# Minibinder against arthropod isoleucine–tRNA ligase: mutation log

The target is isoleucine–tRNA ligase from Arthropoda; the sequence used may be a single domain of it.

Target sequence: MPYSFMQNIEGFESSENREFIFDDSSPSSDNIMDQWILSFTQTLLKLLKEEMKFYRLYNVVPKLVKYIDNLTNWYVRMNRRRLKGEGGSKDCELALRTLFSVIYTMVRINAPFTPFLSEFMYQRLLPLLPKTKNNESVHYQMIPQAKEELISEETERAVFHMQTVIDLGRIVRDRKDNSR

Starting binder, 68 residues: DVDLILRAFYLGLREALAENPDDDDGDDFDEEFLEAAYAYLKDEFGDAVDPISLDELRREYRRYRRRR

Co-folded model of the target and the binder:
């Protein structure tokens, strides 16, 4: 994941002849997959705040596993062409900014659970942050508050149905392959 | 919202096509997959998607397959 993401960043920078720098003032995306993963991220942040308030960390780990699955096996996989710039540079930048935002949030969430991996990943992301916001270590970072305005339960439900349809296709293919 | 659900559903159909490119079994896959997807759509949404027939779904899917 981080290696593949950084390759896509390098490709974008080469193609656009400029540096990729992330900031929170990014314009919103009209892409349903971008809206979905951002919404899911905020829903997770709300859950984390509540569960950590009551020291119920055992409820958090399964949700983190599902979040990583949604990010890697769905968002990244389905947006591979966009991330490589095949939909144009403007669309590529929207996908890369969305993915950076999600990875950056994930790294800060995971820091208490996987401290050495989270620090390694954070150090890879650091050059892409504005220099005025650079911090020494992920362990000085605060878990961000959820942005309620990005939450769309309707979008999350719609994408769940999309995932079910895609899984049906995989099941049908598996049956045909096994019947050969 | 039915419109959002259908947009996501058709995005799912397109992605399944991309994961299962044209080969010797393409037509057999298409029919089994479309029947399963249609059954899911009707089971989950029932009357809200009553105007959608299996034949309409076949036409939309074949259009997406031709576009790659």
């Amino acid at each position: 994941m981080p290696y593949s993401f950084m390759q896509n960043i390098e490709g974008f920078e080469s193609s656009e002849n400029r540096e990729f720098i992330f900031d929170d003032s990014s314009p919103s995306s009209d892409n349903i997959m971008d809206q979905w993963i951002l919404s899911f991220t905020q829903t997770l942040l709300k859950l984390l705040k509540e569960e950590m308030k009551f020291y119920r960390l055992y409820n958090v780990v399964p949700k983190l596993v599902k979040y990583i699955d949604n990010l890697t096996n769905w968002y990244v996989r389905m947006n591979r062409r966009r991330l490589k710039g095949e939909g144009g540079s403007k669309d590529c930048e929207l996908a890369l900014r969305t993915l950076f935002s999600v990875i950056y949030t994930m790294v800060r969430i995971n820091a208490p659970f996987t401290p050495f991996l989270s620090e390694f990943m954070y150090q890879r992301l650091l050059p892409l942050l504005p220099k005025t916001k650079n911090n020494e270590s992920v362990h000085y970072q605060m878990i961000p508050q959820a942005k309620e305005e990005l939450i769309s339960e309707e979008t999350e439900r719609a994408v769940f149905h999309m995932q079910t349809v895609i899984d049906l296709g995989r099941i049908v293919r598996d049956r045909k392959d096994n019947s050969r | 919202d039915v419109d959002l659900i259908l947009r996501a559903f058709y995005l799912g159909l397109r992605e399944a096509l991309a994961e299962n490119p044209d080969d010797d079994d393409g037509d057999d896959f298409d029919e089994e997959f479309l029947e399963a997807a249609y059954a899911y759509l009707k089971d989950e949404f029932g009357d809200a998607v009553d105007p959608i027939s299996l034949d309409e779904l076949r036409r939309e899917y074949r259009r997406y397959r031709r576009r790659r």

All structures and outcomes below are computed: each effect is a structure prediction model's judgment of the interface, and none has been tested by experiment.

Step 1. The first mutation was alanine 36 to glutamate, on helix 2 of the binder, tested on the starting design. The mutant ranked better in the prediction and became the new template, so Glu36 was carried forward. In the starting design, Ala36 had only a marginal contact with the target's Leu168. Glu36 instead formed a salt bridge with the target's Arg175. The gain probably came from placing a negative charge beside a positive one, which a small, uncharged alanine could not do.

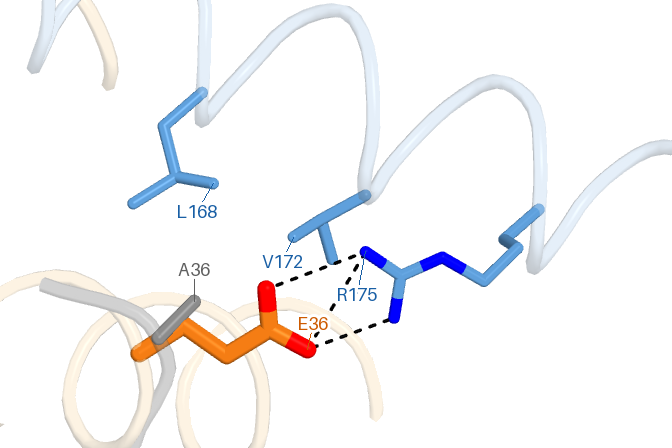
Close-up of alanine 36 to glutamate, with the old side chain in gray, the new one in orange and the target's Leu168, Val172 and Arg175 in blue. Throughout, dashed lines are the polar contacts of just the one model drawn; the text counts only contacts that most of the models share.

Step 2. Three mutations were made together: aspartate 23 to glutamate in the loop between the helices, and phenylalanine 29 to methionine and glutamate 44 to lysine on helix 2. The triple mutant was far less likely to bind, by the model, and the template was kept. In the template, Asp23 had no steady contact with the target, Phe29 lay against the target's Gly169, Val172 and Arg173, and Glu44 lay against the target's His161. The model could not place the mutant with confidence, so its new contacts are unknown. Losing the aromatic ring at 29 may have contributed, but the three effects cannot be separated.

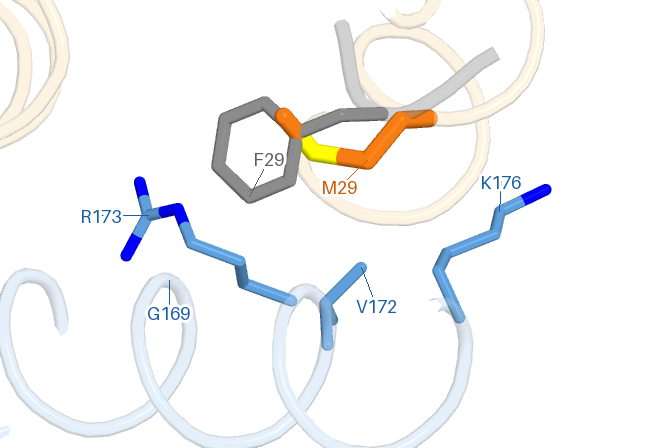
Close-up of phenylalanine 29 to methionine, near the target's Gly169, Val172, Arg173 and Lys176.

Step 3. Alanine 16 to isoleucine, on helix 1, was tested alone. Computed binding went down by a large margin, and alanine stayed in the template. Ala16 had made only a slight contact with the target's Ile166. Ile16 appeared to do more: it packed against the target's Gly169 and Arg173, and its backbone formed a hydrogen bond with Arg173. These added contacts do not explain the drop. They show that a longer contact list is not always a better predicted interface.

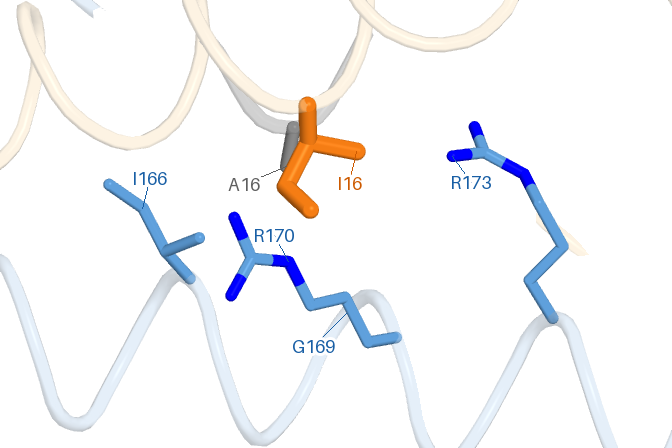
Close-up of alanine 16 to isoleucine, with the target's Ile166, Gly169, Arg170 and Arg173.

Step 4. This step combined tyrosine 10 to phenylalanine on helix 1 with phenylalanine 33 to serine and alanine 48 to arginine on helix 2. The combination came out far behind the template, which was left unchanged. Neither Tyr10 nor Ala48 had a steady contact with the target. Phe33 did, packing against the target's Val165, Leu168 and Gly169. The mutant had no reliable predicted placement. A small, polar serine would be expected to fill this nonpolar site poorly, although the other two mutations may also have played a part.

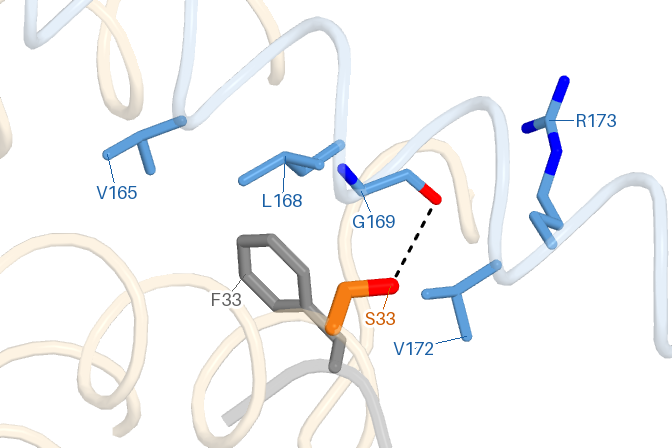
Close-up of phenylalanine 33 to serine, with the target's Val165, Leu168, Gly169, Val172 and Arg173.

Step 5. Glutamate 19 to methionine, at the end of helix 1, was combined with aspartate 23 to serine and aspartate 28 to glutamate in the loop. The set was expected to reduce affinity strongly, and none of it was kept. Glu19 had formed salt bridges with the target's Arg77 and Arg170, whereas Met19 packed against the target's Ile166. Residue 23 had no steady contact before or after, and residue 28 kept the same faint contact with the target's Lys176. The contacts therefore point to the lost charge pairing at 19 as a likely cause, though the mutation was not tested alone.

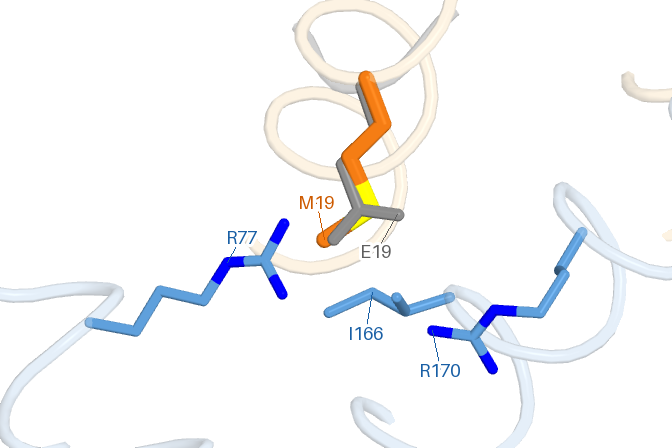
Close-up of glutamate 19 to methionine, with the target's Arg77, Ile166 and Arg170.

Step 6. Leucine 4 to isoleucine on helix 1, asparagine 20 to glutamine in the loop and tryptophan in place of glutamate 36 on helix 2 were introduced together. The mutant ranked far worse, and the template kept its original residues. Leu4 had packed against the target's Ile32, Glu154 and Ala158; Asn20 had packed against and hydrogen-bonded to the target's Arg173; Glu36 had its salt bridge with the target's Arg175. No dependable structure was predicted for the mutant. Tryptophan carries no charge to pair with Arg175, which may be part of the reason, but the step does not assign blame.

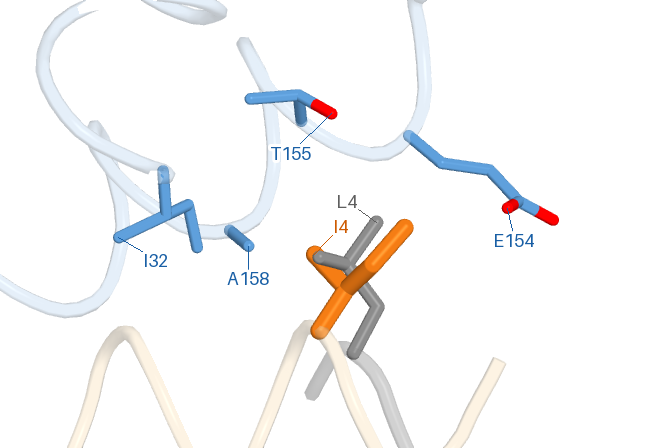
Close-up of leucine 4 to isoleucine, with the target's Ile32, Glu154, Thr155 and Ala158.

Step 7. Phenylalanine 9 to leucine, on helix 1, was a single mutation. By the model, it made binding much less likely, and phenylalanine was retained. Phe9 packed against the target's Val165, and the model gave no trustworthy position for the leucine mutant. Both side chains are hydrophobic, so greasiness alone was evidently not enough. The larger aromatic ring probably filled the space better.

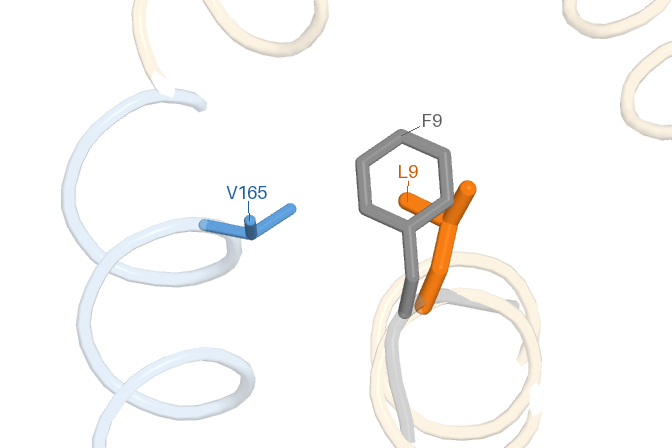
Close-up of phenylalanine 9 to leucine, beside the target's Val165.

Step 8. Glutamate 15 to threonine, also on helix 1, was tested alone. It came out behind the template, a plain loss rather than a large one, and glutamate stayed. Glu15 lay against the target's Met78 and Ile166, and Thr15 touched the same two residues. Since the partners did not change, the difference may lie in size: threonine is shorter and probably covered them less fully.

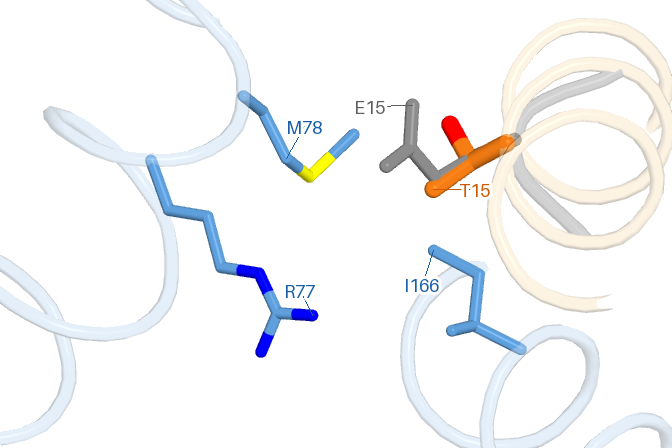
Close-up of glutamate 15 to threonine, with the target's Arg77, Met78 and Ile166.

Step 9. Glycine 12 to leucine placed a much larger side chain on helix 1. Computed binding fell sharply, and the template kept its glycine. Gly12 had been close to the target's Met162, Val165 and Ile166, with only light contact. The leucine mutant could not be positioned confidently. The surroundings are hydrophobic, which might seem to suit leucine, but there was probably too little room for it.

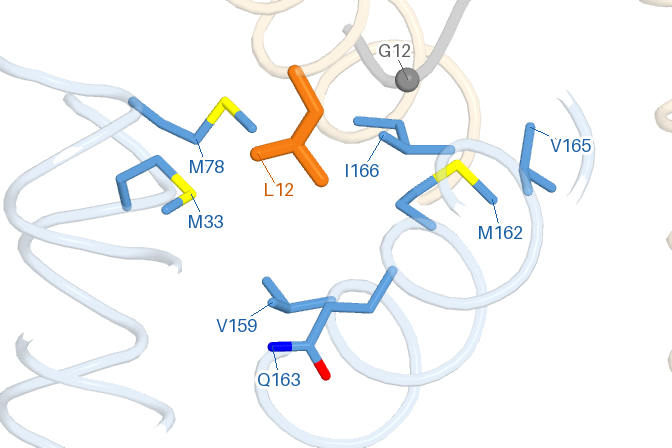
Close-up of glycine 12 to leucine, with nearby target residues including Met162, Val165 and Ile166.

Step 10. Aspartate 1 to histidine changed the first residue of the binder. The mutant was expected to reduce affinity, by a plain margin, and aspartate 1 remained. Asp1 sat near the target's Glu154, an unfavorable pairing of like charges, and His1 made only a slight contact with that residue. Removing the binder's negative charge might have been expected to help, so the contacts do not explain this result.

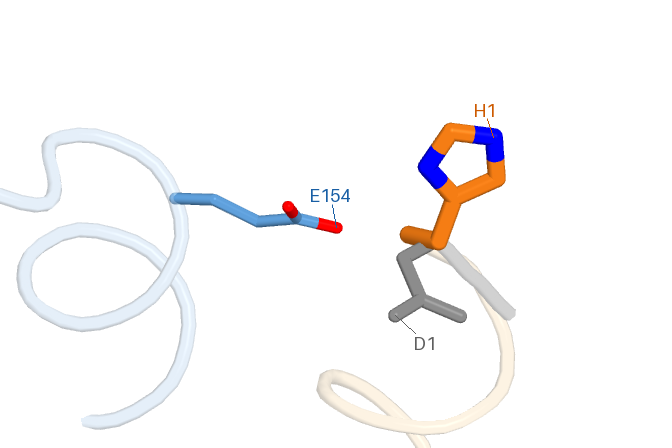
Close-up of aspartate 1 to histidine, beside the target's Glu154.

Step 11. Leucine 11 to aspartate and leucine 13 to alanine on helix 1 were joined by glutamate 32 to valine on helix 2. This triple mutant ranked far behind the template, and nothing was carried forward. Leu11 had packed against the target's Met33, Met78 and Met162, while Leu13 only grazed the target's Val165. Glu32 had formed salt bridges with the target's Arg175 and Lys176 and packed against Val172 and Lys176. The mutant's contacts could not be predicted reliably. A charged aspartate among methionines is a plausible problem, but so is the loss of Glu32's charge.

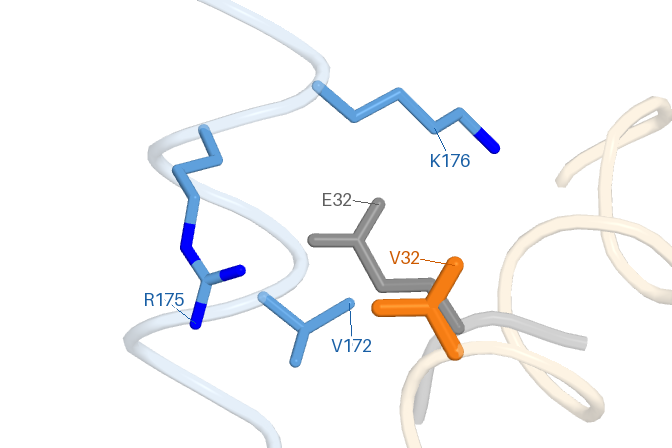
Close-up of glutamate 32 to valine, with the target's Val172, Arg175 and Lys176.

Step 12. Glutamate 15 was mutated again, this time to asparagine and again alone. The model made binding far less likely, a larger drop than with threonine, and glutamate was kept. The template's contacts here were with the target's Met78 and Ile166; for Asn15 no confident arrangement was found. Asparagine is both short and polar, probably a poor match for two hydrophobic neighbors.

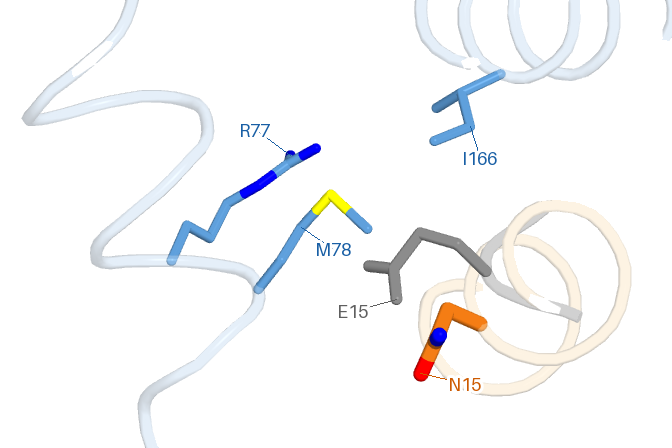
Close-up of glutamate 15 to asparagine, with the variant laid onto the earlier design's pose and the target's Arg77, Met78 and Ile166 shown.

Step 13. Three helix 2 residues were changed at once: phenylalanine 33 to valine, glutamate 36 to phenylalanine and glutamate 44 to threonine. Predicted affinity dropped by a large margin, and the template stood. The template's Phe33 packed against the target's Val165, Leu168 and Gly169, Glu36 paired with the target's Arg175, and Glu44 lay against the target's His161. The model lost its confident placement of the binder. Valine is hydrophobic but much smaller than phenylalanine, so it may have left the site underfilled; the step cannot separate this from the other two changes.

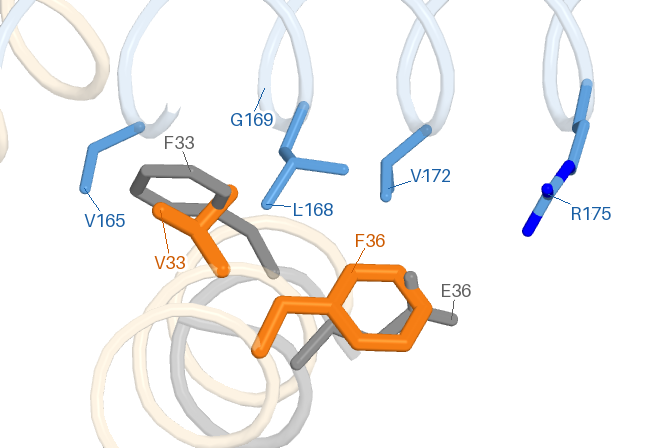
Close-up of phenylalanine 33 to valine and glutamate 36 to phenylalanine, with the target's Val165, Leu168, Gly169, Val172 and Arg175.

Step 14. Phenylalanine 9 to leucine and leucine 11 to aspartate, both seen in earlier steps, were combined with tyrosine 40 to arginine on helix 2. The mutant came out far behind, and all three template residues stayed. Tyr40 had hydrogen-bonded to the target's His161 and packed against His161, Thr164 and Val165. No confident complex was predicted for the mutant. Phenylalanine 9 to leucine had already been very costly alone, so this result says little about arginine at 40.

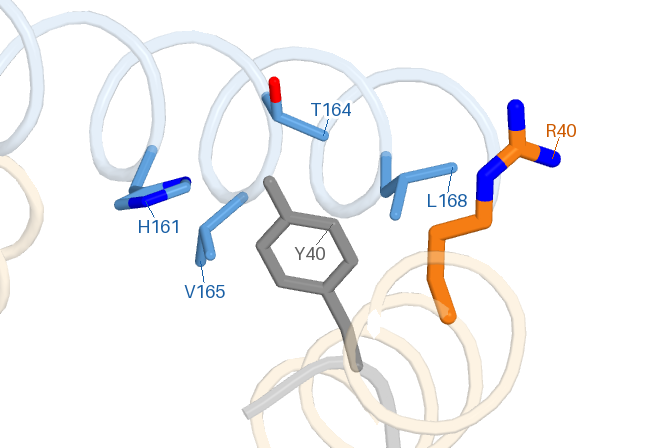
Close-up of tyrosine 40 to arginine, with the target's His161, Thr164, Val165 and Leu168.

Step 15. Glutamate 32 to aspartate, phenylalanine 33 to serine and glutamate 36 to tryptophan were made together on helix 2. Computed binding again went down by a wide margin, leaving the template intact. Glu32 and Glu36 had supplied the salt bridges to the target's Arg175 and Lys176, with Phe33 packed against the target's Val165, Leu168 and Gly169. The mutant could not be placed reliably. Aspartate keeps the negative charge of glutamate but is shorter, and may not have reached its partners as well; the other two mutations could equally account for the loss.

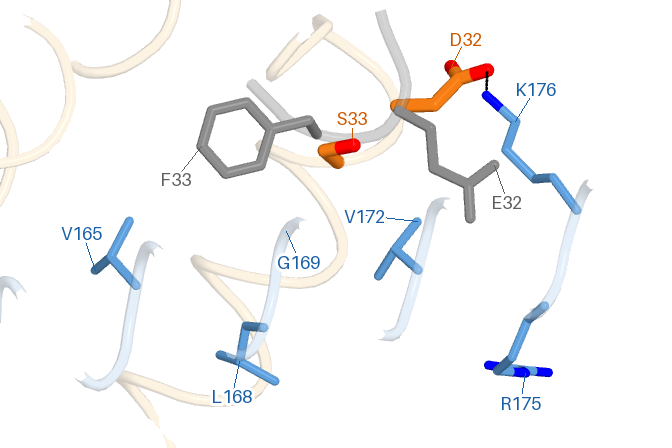
Close-up of phenylalanine 33 to serine and glutamate 32 to aspartate, with the target's Val165, Leu168, Gly169, Val172, Arg175 and Lys176.

Step 16. Valine 2 to asparagine, isoleucine 5 to serine and glutamate 15 to tyrosine were introduced together on helix 1. The triple mutant ranked better than the template and replaced it, with all three mutations carried forward. Residue 2 had no steady contact before or after. Ser5 gained packing against the target's Ala158, and Tyr15 kept the contacts with the target's Met78 and Ile166. Elsewhere, Ala8 gained contact with the target's Met162 and Leu13 with Val165, while Leu11 lost Met33 and Met78. The large aromatic ring at 15 probably suited its hydrophobic neighbors, but the gain belongs to the set, not to any one mutation.

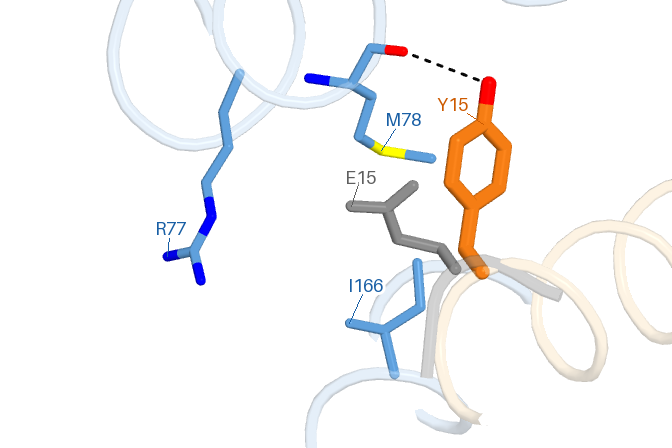
Close-up of glutamate 15 to tyrosine, with the target's Arg77, Met78 and Ile166.

The design from step 16 was the overall best. It carried asparagine 2, serine 5, tyrosine 15 and glutamate 36, and ranked far better than the starting design in the prediction.

Final binder: DNDLSLRAFYLGLRYALAENPDDDDGDDFDEEFLEEAYAYLKDEFGDAVDPISLDELRREYRRYRRRR

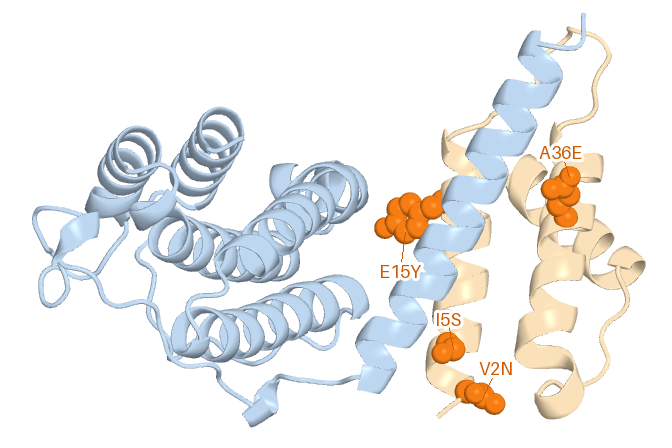
The whole final complex, with the target in pale blue, the binder in pale orange and the side chains that differ from the start as orange spheres.

What this target wants from a binder, as far as the predictions go, is a hydrophobic core with negative charge beside it. The core sits around the target's Met78, Met162, Val165, Ile166 and Leu168. Phenylalanine was strongly favored over leucine at binder position 9, the clearest result here because it was tested alone. Phenylalanine at 29 and 33, leucine at 4 and 11 and tyrosine at 40 made similar packing contacts, and sets of mutations that replaced them ranked far worse, though no single replacement was isolated. At position 15, short threonine and asparagine both lost to glutamate, while tyrosine appeared in a set that gained; a longer or larger side chain seems preferable.

The charged part of the site is formed by the target's Arg77, Arg170, Arg175 and Lys176. The predictions favored glutamate at binder position 36, where it beat alanine in a direct comparison. Glutamates 19 and 32 made similar salt bridges and are worth keeping, though their replacements were tested only in combination.

The predictions advise against added bulk at glycine 12 and alanine 16, where leucine and isoleucine respectively caused large losses. They also give reason for caution about small or polar residues in the hydrophobic core, and about judging a mutation by its contacts alone: isoleucine 16 gained contacts and still ranked far worse.